# Changing a minibinder against a Catenulispora sigma-24 subunit

The target was the RNA polymerase sigma-24 subunit (ECF subfamily) from Catenulispora, or possibly one domain of it.

Target sequence: MAHDTTERLRGFEEFVATRSQSLMRTAFLLVGTREGAEDLVQSALEKTFPRWSRVRRMDTPEAYVRRIVVNNAHAAWRSAKRLPTVELPGGSDSPALAAASVATAAGDHAEDVTLRDSLLRALDELPHGMRTIVVLRYWEELSVQEVAELRRCSAGTVKSQAARGLARLRELMTAEARSER

Starting binder: MSLEEKFEKLIRRFREYRAGKLSNKEARELAILLFDLWAEVDEKGPSERIRKILSFVFEHFLFMERRR

Modelled complex:
Amino acid sequence: MAHDTTERLRGFEEFVATRSQSLMRTAFLLVGTREGAEDLVQSALEKTFPRWSRVRRMDTPEAYVRRIVVNNAHAAWRSAKRLPTVELPGGSDSPALAAASVATAAGDHAEDVTLRDSLLRALDELPHGMRTIVVLRYWEELSVQEVAELRRCSAGTVKSQAARGLARLRELMTAEARSER
Amino acid sequence: MSLEEKFEKLIRRFREYRAGKLSNKEARELAILLFDLWAEVDEKGPSERIRKILSFVFEHFLFMERRR
Repeated sequence: MAHDTTERLRGFEEFVATRSQSLMRTAFLLVGTREGAEDLVQSALEKTFPRWSRVRRMDTPEAYVRRIVVNNAHAAWRSAKRLPTVELPGGSDSPALAAASVATAAGDHAEDVTLRDSLLRALDELPHGMRTIVVLRYWEELSVQEVAELRRCSAGTVKSQAARGLARLRELMTAEARSER
Repeated sequence: MSLEEKFEKLIRRFREYRAGKLSNKEARELAILLFDLWAEVDEKGPSERIRKILSFVFEHFLFMERRR
């Protein structure tokens, strides 16, 4: 017997409530703005909802949604060099997404320029493909093979781009440390 | 410096970072050490446990305040 609509929606809502912060943080590391991250995650969830009964039976439903987030980021970068603005006067209809957005936006404090700001600036300097690989390898902890499959490139490309990404981040952080004497 | 020495240094400096005891320059040097460790662990076939600790440190840099 098929589950009623309330049961399907509750299962999806629980997924959103438990995974939205993780998805939002990944999206934020990819595009660098809260508004862009919200758009990527909202779009990914909208694509997932009609397929939820299949997706919830997969080994890793979050991995399915994450693939859509990554693909949407690259499509947006490719087509317009701009990401859609998702900040609406009424805000998001999803409380979990709204809560995740608040957590992602934290950090405008009276403290001096922080390591966080330096790291986000450094990520912004990476080419989009390299940035994506660094985020997937080290933030999401995906294996070289998992990243290669997701990005449709060779394992060698993943390894070289990850190494170059780390080297570039180290260079940028080193330059900032020297300038602060 | 060996991998083990770098990892011990990361843990020690990260505790100091969480306690608010590092300057901004020292915090950046800690991030550089993290990147060095990630690169070395990638080359040597790392344990899942080590990767999780490195990711936890990175998460703290980006999404957690170093002092409350």

All structures and binding outcomes here were predicted by computer, and none was measured experimentally.

## Helix 3 and the loop beyond it

The first mutant changed binder Glu65, a loop residue with no stable target contact, to Gln. Predicted binding was essentially unchanged, so the starting design remained the reference, the best design so far. Gln65 found no partner either, which probably explained why losing the charge mattered little.

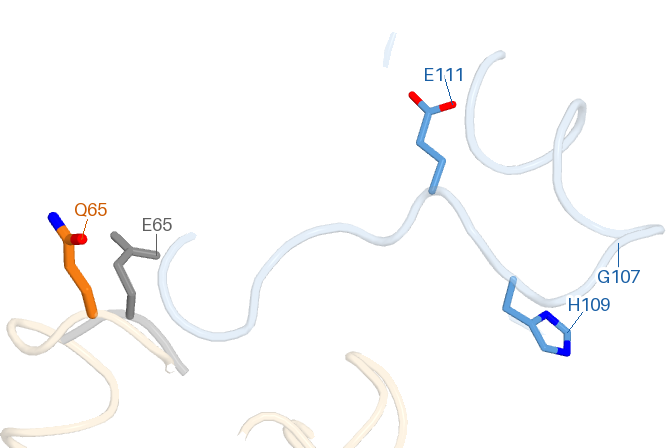
Glu65 to Gln near target Gly107, His109 and Glu111, with the old side chain gray, the new one orange and target residues blue. These views use one predicted model apiece and draw its polar contacts as dashes; a bond that most other predictions lack is treated as absent in the text.

Leu62 to Ala shortened a helix 3 side chain that lay against target Leu29, Leu119 and Leu120, while its backbone hydrogen-bonded to target Arg116. The mutant scored level with the reference. Ala62 kept only the backbone bond, and binder Phe58 gained contact with target Trp139. The leucine's packing was apparently dispensable here.

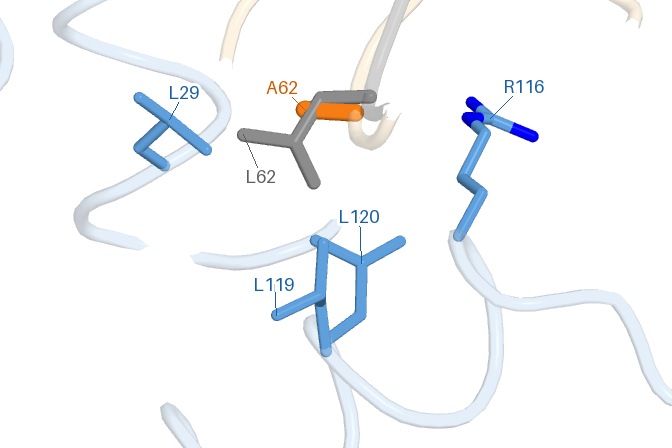
Leu62 to Ala among target Leu29, Arg116, Leu119 and Leu120.

## Helix 2 and its neighbours

Asp42 to Leu came together with Leu62 to Phe, in that same leucine cluster. Asp42, on helix 2, had formed a salt bridge with target Arg137 and a hydrogen bond with target Tyr138. Predicted affinity decreased sharply, and no reliable complex emerged. Leucine could make neither polar interaction, a plausible cause, although the pair did not separate the two changes.

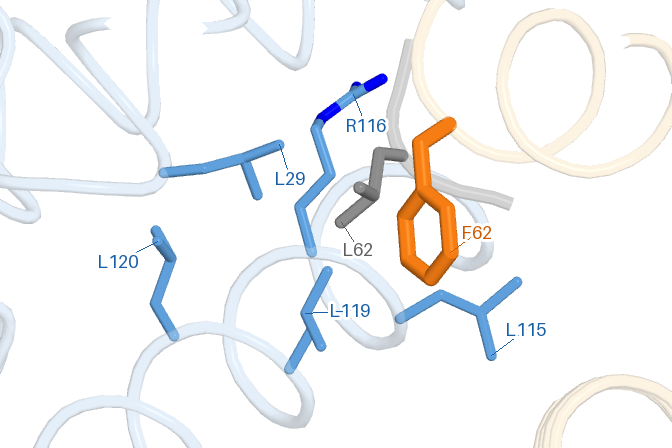
Leu62 to Phe beside target Leu29, Leu119 and Leu120.

The next mutant combined Asn24 to His with Ala27 to Phe. Asn24 had hydrogen-bonded to the backbone of target Val113, and Ala27 had rested on target Leu115. It scored far below the reference, with no dependable binding position. Two larger side chains may have crowded this end of helix 2.

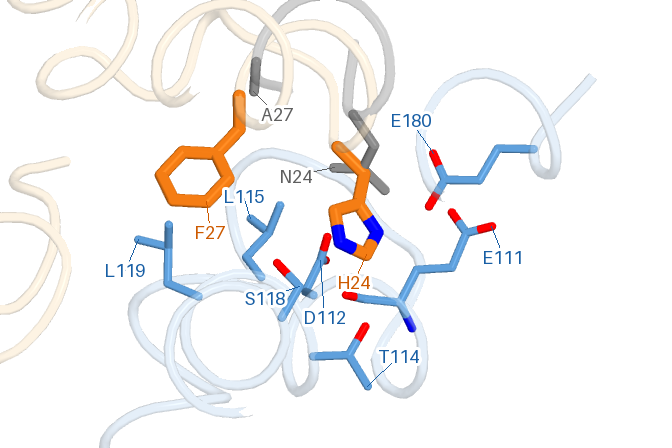
Asn24 to His and Ala27 to Phe near target Asp112, Thr114 and Leu115.

Phe35 to Met and Ala39 to Pro altered the middle of helix 2. Phe35 had packed against target Leu119, Leu169 and Arg170, whereas Ala39 only grazed target Leu166. Predicted binding was much weaker, and the binder could not be placed with confidence. Proline disrupts helical hydrogen bonding and methionine lacks a flat ring, so either could have contributed.

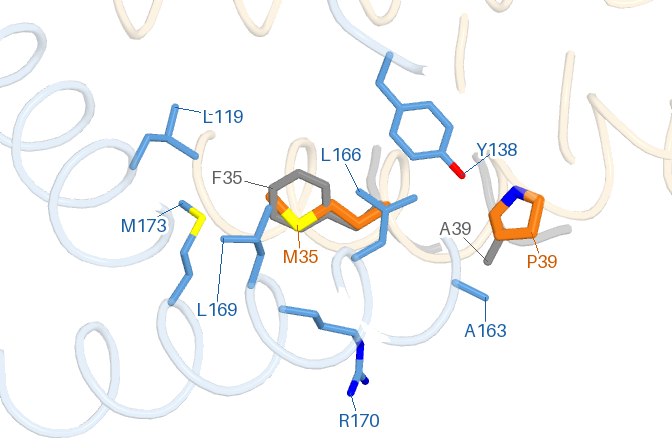
Phe35 to Met and Ala39 to Pro facing target Leu119, Leu166, Leu169 and Arg170.

## Helix 3 near target Arg25 and Leu29

Glu59 to Tyr replaced a helix 3 residue that formed a salt bridge with target Arg25 and touched target Trp139. Predicted affinity held steady. Tyr59 hydrogen-bonded to Arg25 and packed against both residues, suggesting that a negative charge was not required.

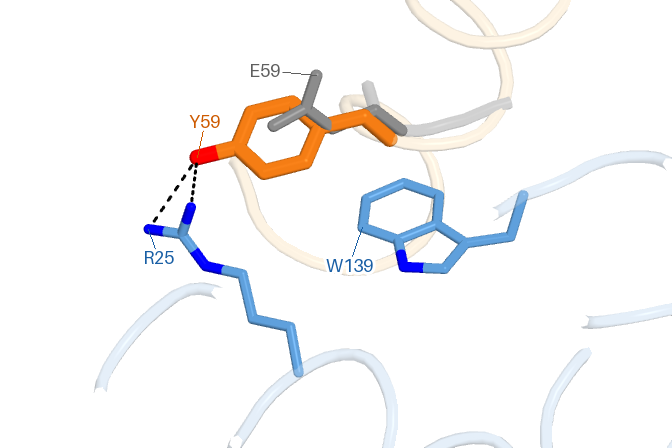
Glu59 to Tyr with target Arg25 and Trp139.

Asp42 to Ala and Glu59 to Arg then removed the acids paired with target Arg137 and Arg25, respectively. Together they were predicted to impair binding. Ala42 merely brushed target Tyr138, while Arg59 lay against target Trp139 and hydrogen-bonded to its backbone. Losing the polar contacts of Asp42 was again a likely cost, though a positive charge near Arg25 may also have hurt.

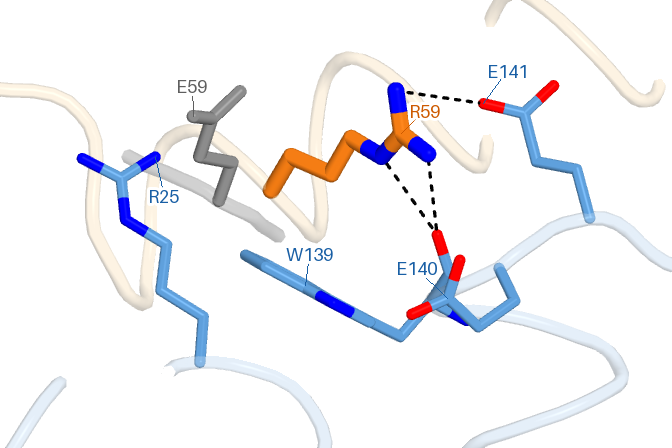
Leu-free polar surroundings of Glu59 to Arg, showing target Arg25, Trp139, Glu140 and Glu141.

Leu62 to Phe, in the target's leucine cluster, returned alongside Glu65 to Lys, at the loop position without a partner. This mutant scored about the same as the reference. Phe62 kept the leucine's contacts and reached target Leu123, but binder Phe58 left target Leu119, and Lys65 stayed unengaged. The ring evidently could fit, which pointed toward Asp42 to Leu in the earlier pairing.

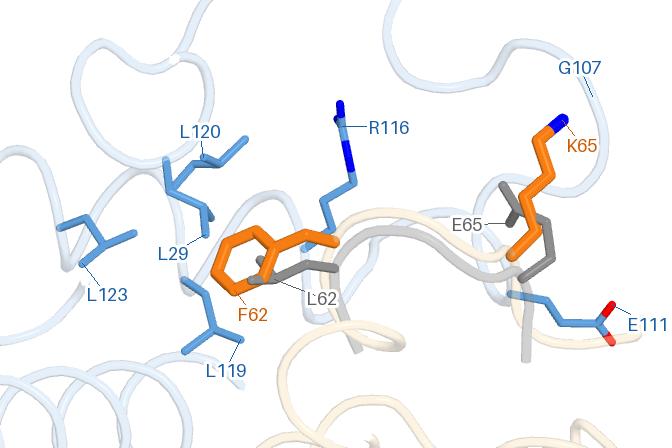
Leu62 to Phe and Glu65 to Lys with target Leu29, Glu111, Leu119, Leu120 and Leu123.

## Position 28 and the edges of the interface

Arg28 to Tyr changed a helix 2 residue that hydrogen-bonded to target Ser118, lay along target Met173 and Ala177, and formed salt bridges with target Glu176 and Glu180. Predicted affinity increased, and this mutant became the reference. Tyr28 still contacted all those residues, kept a hydrogen bond to Ser118 and added target Leu115. Binder Asn24 and Lys25 also settled against Glu180. A broad ring with a polar tip probably suited this partly hydrophobic site better than a flexible, charged chain.

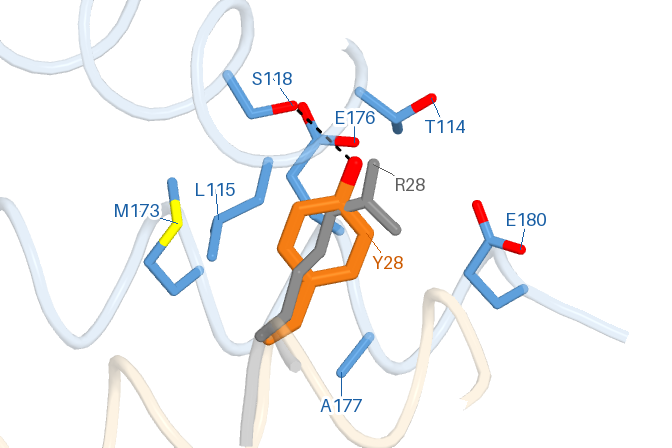
Arg28 to Tyr among target Leu115, Ser118, Met173, Glu176 and Glu180.

Tyr28 to Lys, Leu62 to Gln and Glu65 to Pro were made together, replacing the ring beside target Met173, the leucine beside target Leu119 and a free loop residue. They were predicted to impair binding severely, and no credible complex was found. Putting polar side chains into both hydrophobic sites was a likely cause, though the proline could not be excluded.

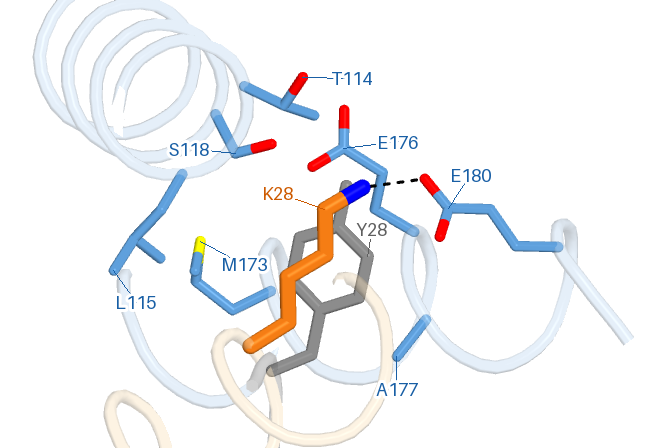
Tyr28 to Lys near target Leu115, Ser118, Met173 and Glu176.

Lys52 to Arg exchanged positive side chains on helix 3, where the lysine scarcely reached target Glu141. Predicted binding did not shift appreciably. Arg52 made similarly marginal contact, consistent with a peripheral role.

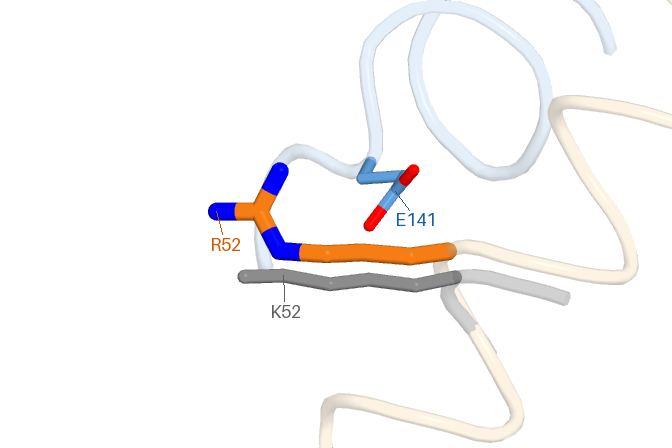
Lys52 to Arg beside target Glu141.

Tyr17 to Phe was paired with Phe63 to Ile. Tyr17, on helix 1, had touched target Leu115, while Phe63, on helix 3, had packed against target Arg25, Phe28, Leu29 and Trp139. The mutant scored on a par with the reference. Phe17 stayed on Leu115, but Ile63 had no lasting contact. Binder Phe58 and Leu62 both picked up Trp139, perhaps compensating.

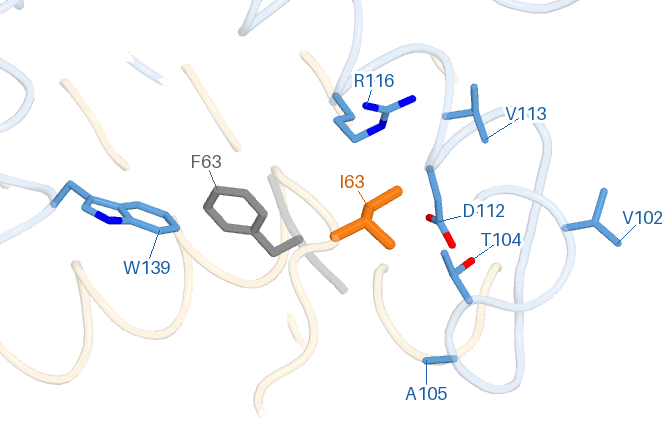
Phe63 to Ile with target Asp112, Val113, Arg116 and Trp139.

Another mutant carried Tyr28 to Val, Trp38 to Val and Arg67 to Leu. Tyr28 had stretched from target Leu115 to Glu180, Trp38 on helix 2 had covered target Tyr138 and Leu166, and Arg67 in the terminal loop had no steady partner. Predicted affinity decreased greatly. The binder shifted, and Val28 retained only Leu115 and Met173. Val38 kept its partners, and Leu67 met target Phe28 and Arg34. Replacing both rings with valine, which is small and favors helices poorly, may have unseated helix 2.

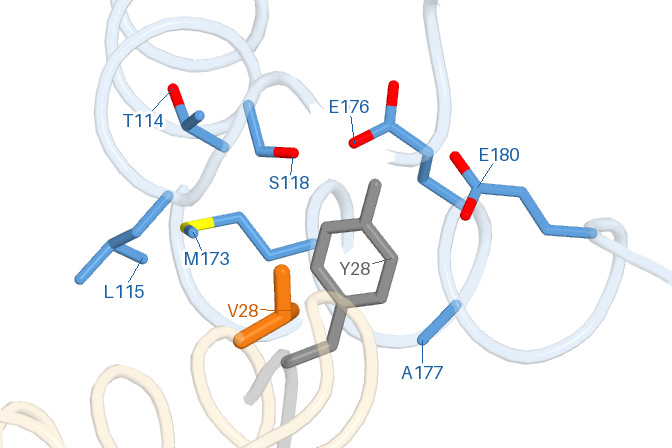
Tyr28 to Val facing target Leu115, Ser118, Met173 and Glu180.

## Helix 2 along target Leu166 to Thr174

Ile32 to Met accompanied Leu62 to Phe. Ile32 had packed against target Arg170, Met173 and Thr174, and Leu62 against the leucine cluster. The pair scored far below the reference and gave no trustworthy binding position. Because Phe62 had been tolerated before, suspicion fell on the longer methionine, although that comparison came from a design without Tyr28.

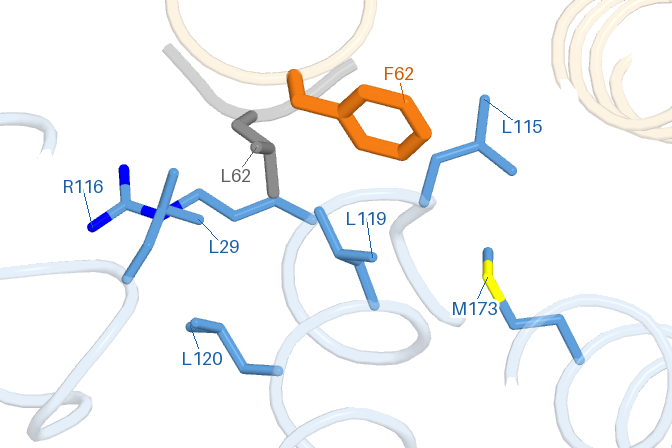
Leu62 to Phe with target Leu29, Leu119, Leu120 and Met173.

Ile32 to Ala, facing the same target Arg170, Met173 and Thr174, came with Ser47 to Gln, in a loop that made no steady target contact there. Predicted binding was stronger, and both changes entered the reference. Ala32 made only faint contact and Gln47 nothing stable. Elsewhere, binder Lys25 gained a hydrogen bond to the backbone of target Ala177, and binder Lys52 a salt bridge with target Glu141. A smaller residue may have let helix 2 seat better, but neither change was tested alone.

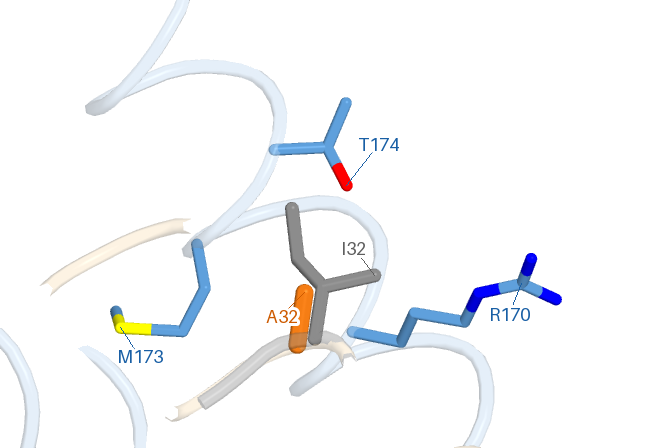
Ile32 to Ala opposite target Arg170, Met173 and Thr174.

Phe35 to Leu removed a ring that now touched target Leu119, Leu169, Arg170 and Met173. With this change alone, predicted affinity decreased steeply. Leu35 reached only Leu169 and Arg170, and the salt bridge from binder Lys52 disappeared. The site seemed to need the ring's size and shape, which also fitted the earlier mutant containing Met35.

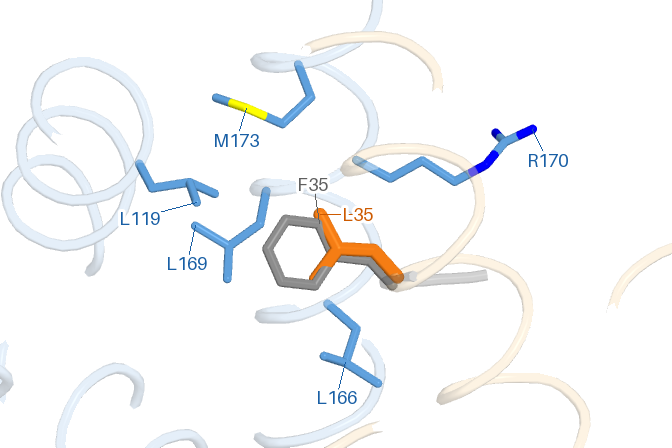
Phe35 to Leu among target Leu119, Leu166, Leu169, Arg170 and Met173.

Trp38 to Phe, Lys52 to Arg and Glu59 to Gly were combined. Trp38 had packed on target Tyr138 and Leu166, Lys52 had paired with target Glu141, and Glu59 with target Arg25. The combination was predicted to improve binding and became the reference. Phe38 kept both partners, and binder Phe58 gained Tyr138. Arg52 hardly touched Glu141, Gly59 only skimmed target Trp139, and both salt bridges were lost. The smaller ring may have fitted better, but the contacts did not clearly explain the gain or identify its source.

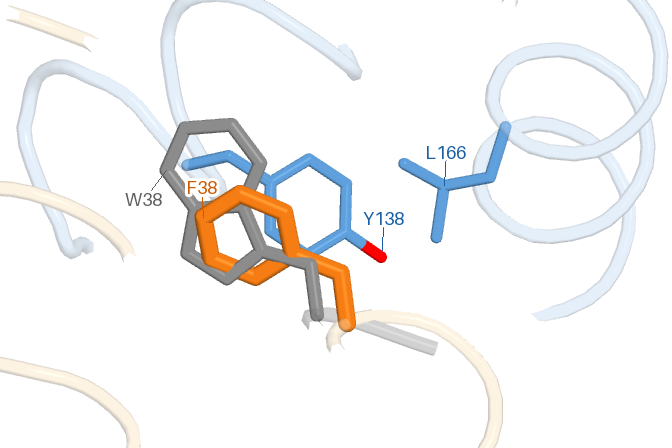
Trp38 to Phe against target Tyr138 and Leu166.

## The whole interface

That mutant was the best overall, with a confidently modelled interface and much stronger predicted binding than the starting design. It carried Arg28 to Tyr, Ile32 to Ala, Trp38 to Phe, Ser47 to Gln, Lys52 to Arg and Glu59 to Gly.

Final binder: MSLEEKFEKLIRRFREYRAGKLSNKEAYELAALLFDLFAEVDEKGPQERIRRILSFVFGHFLFMERRR

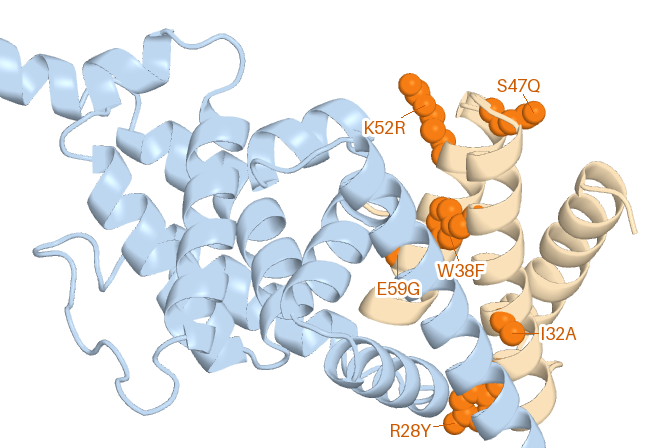
The final complex, with the target pale blue, the binder pale orange and side chains that differ from the start as orange spheres.

The predictions favored an interface anchored by aromatic residues on binder helix 2. Single changes gave the firmest evidence, supporting tyrosine at 28, spanning target Leu115 and Met173 while hydrogen-bonding to Ser118, and phenylalanine at 35, between target Leu119 and Leu169. Combined changes suggested a small residue at 32, a ring at 38 against target Tyr138 and Leu166, and aspartate at 42 for target Arg137 and Tyr138.

Helix 3 was more forgiving. Binder Phe61, Leu62 and Phe63 covered the target's hydrophobic surface around Leu29 and Leu119, yet positions 62 and 63 tolerated smaller nonpolar residues, and position 59 did not need its salt bridge. The predictions argued against leucine at 35 and, less certainly because they came in combinations, against extra bulk at 24 and 27, methionine at 32, proline within helix 2, replacing Asp42, and removing the ring at 28.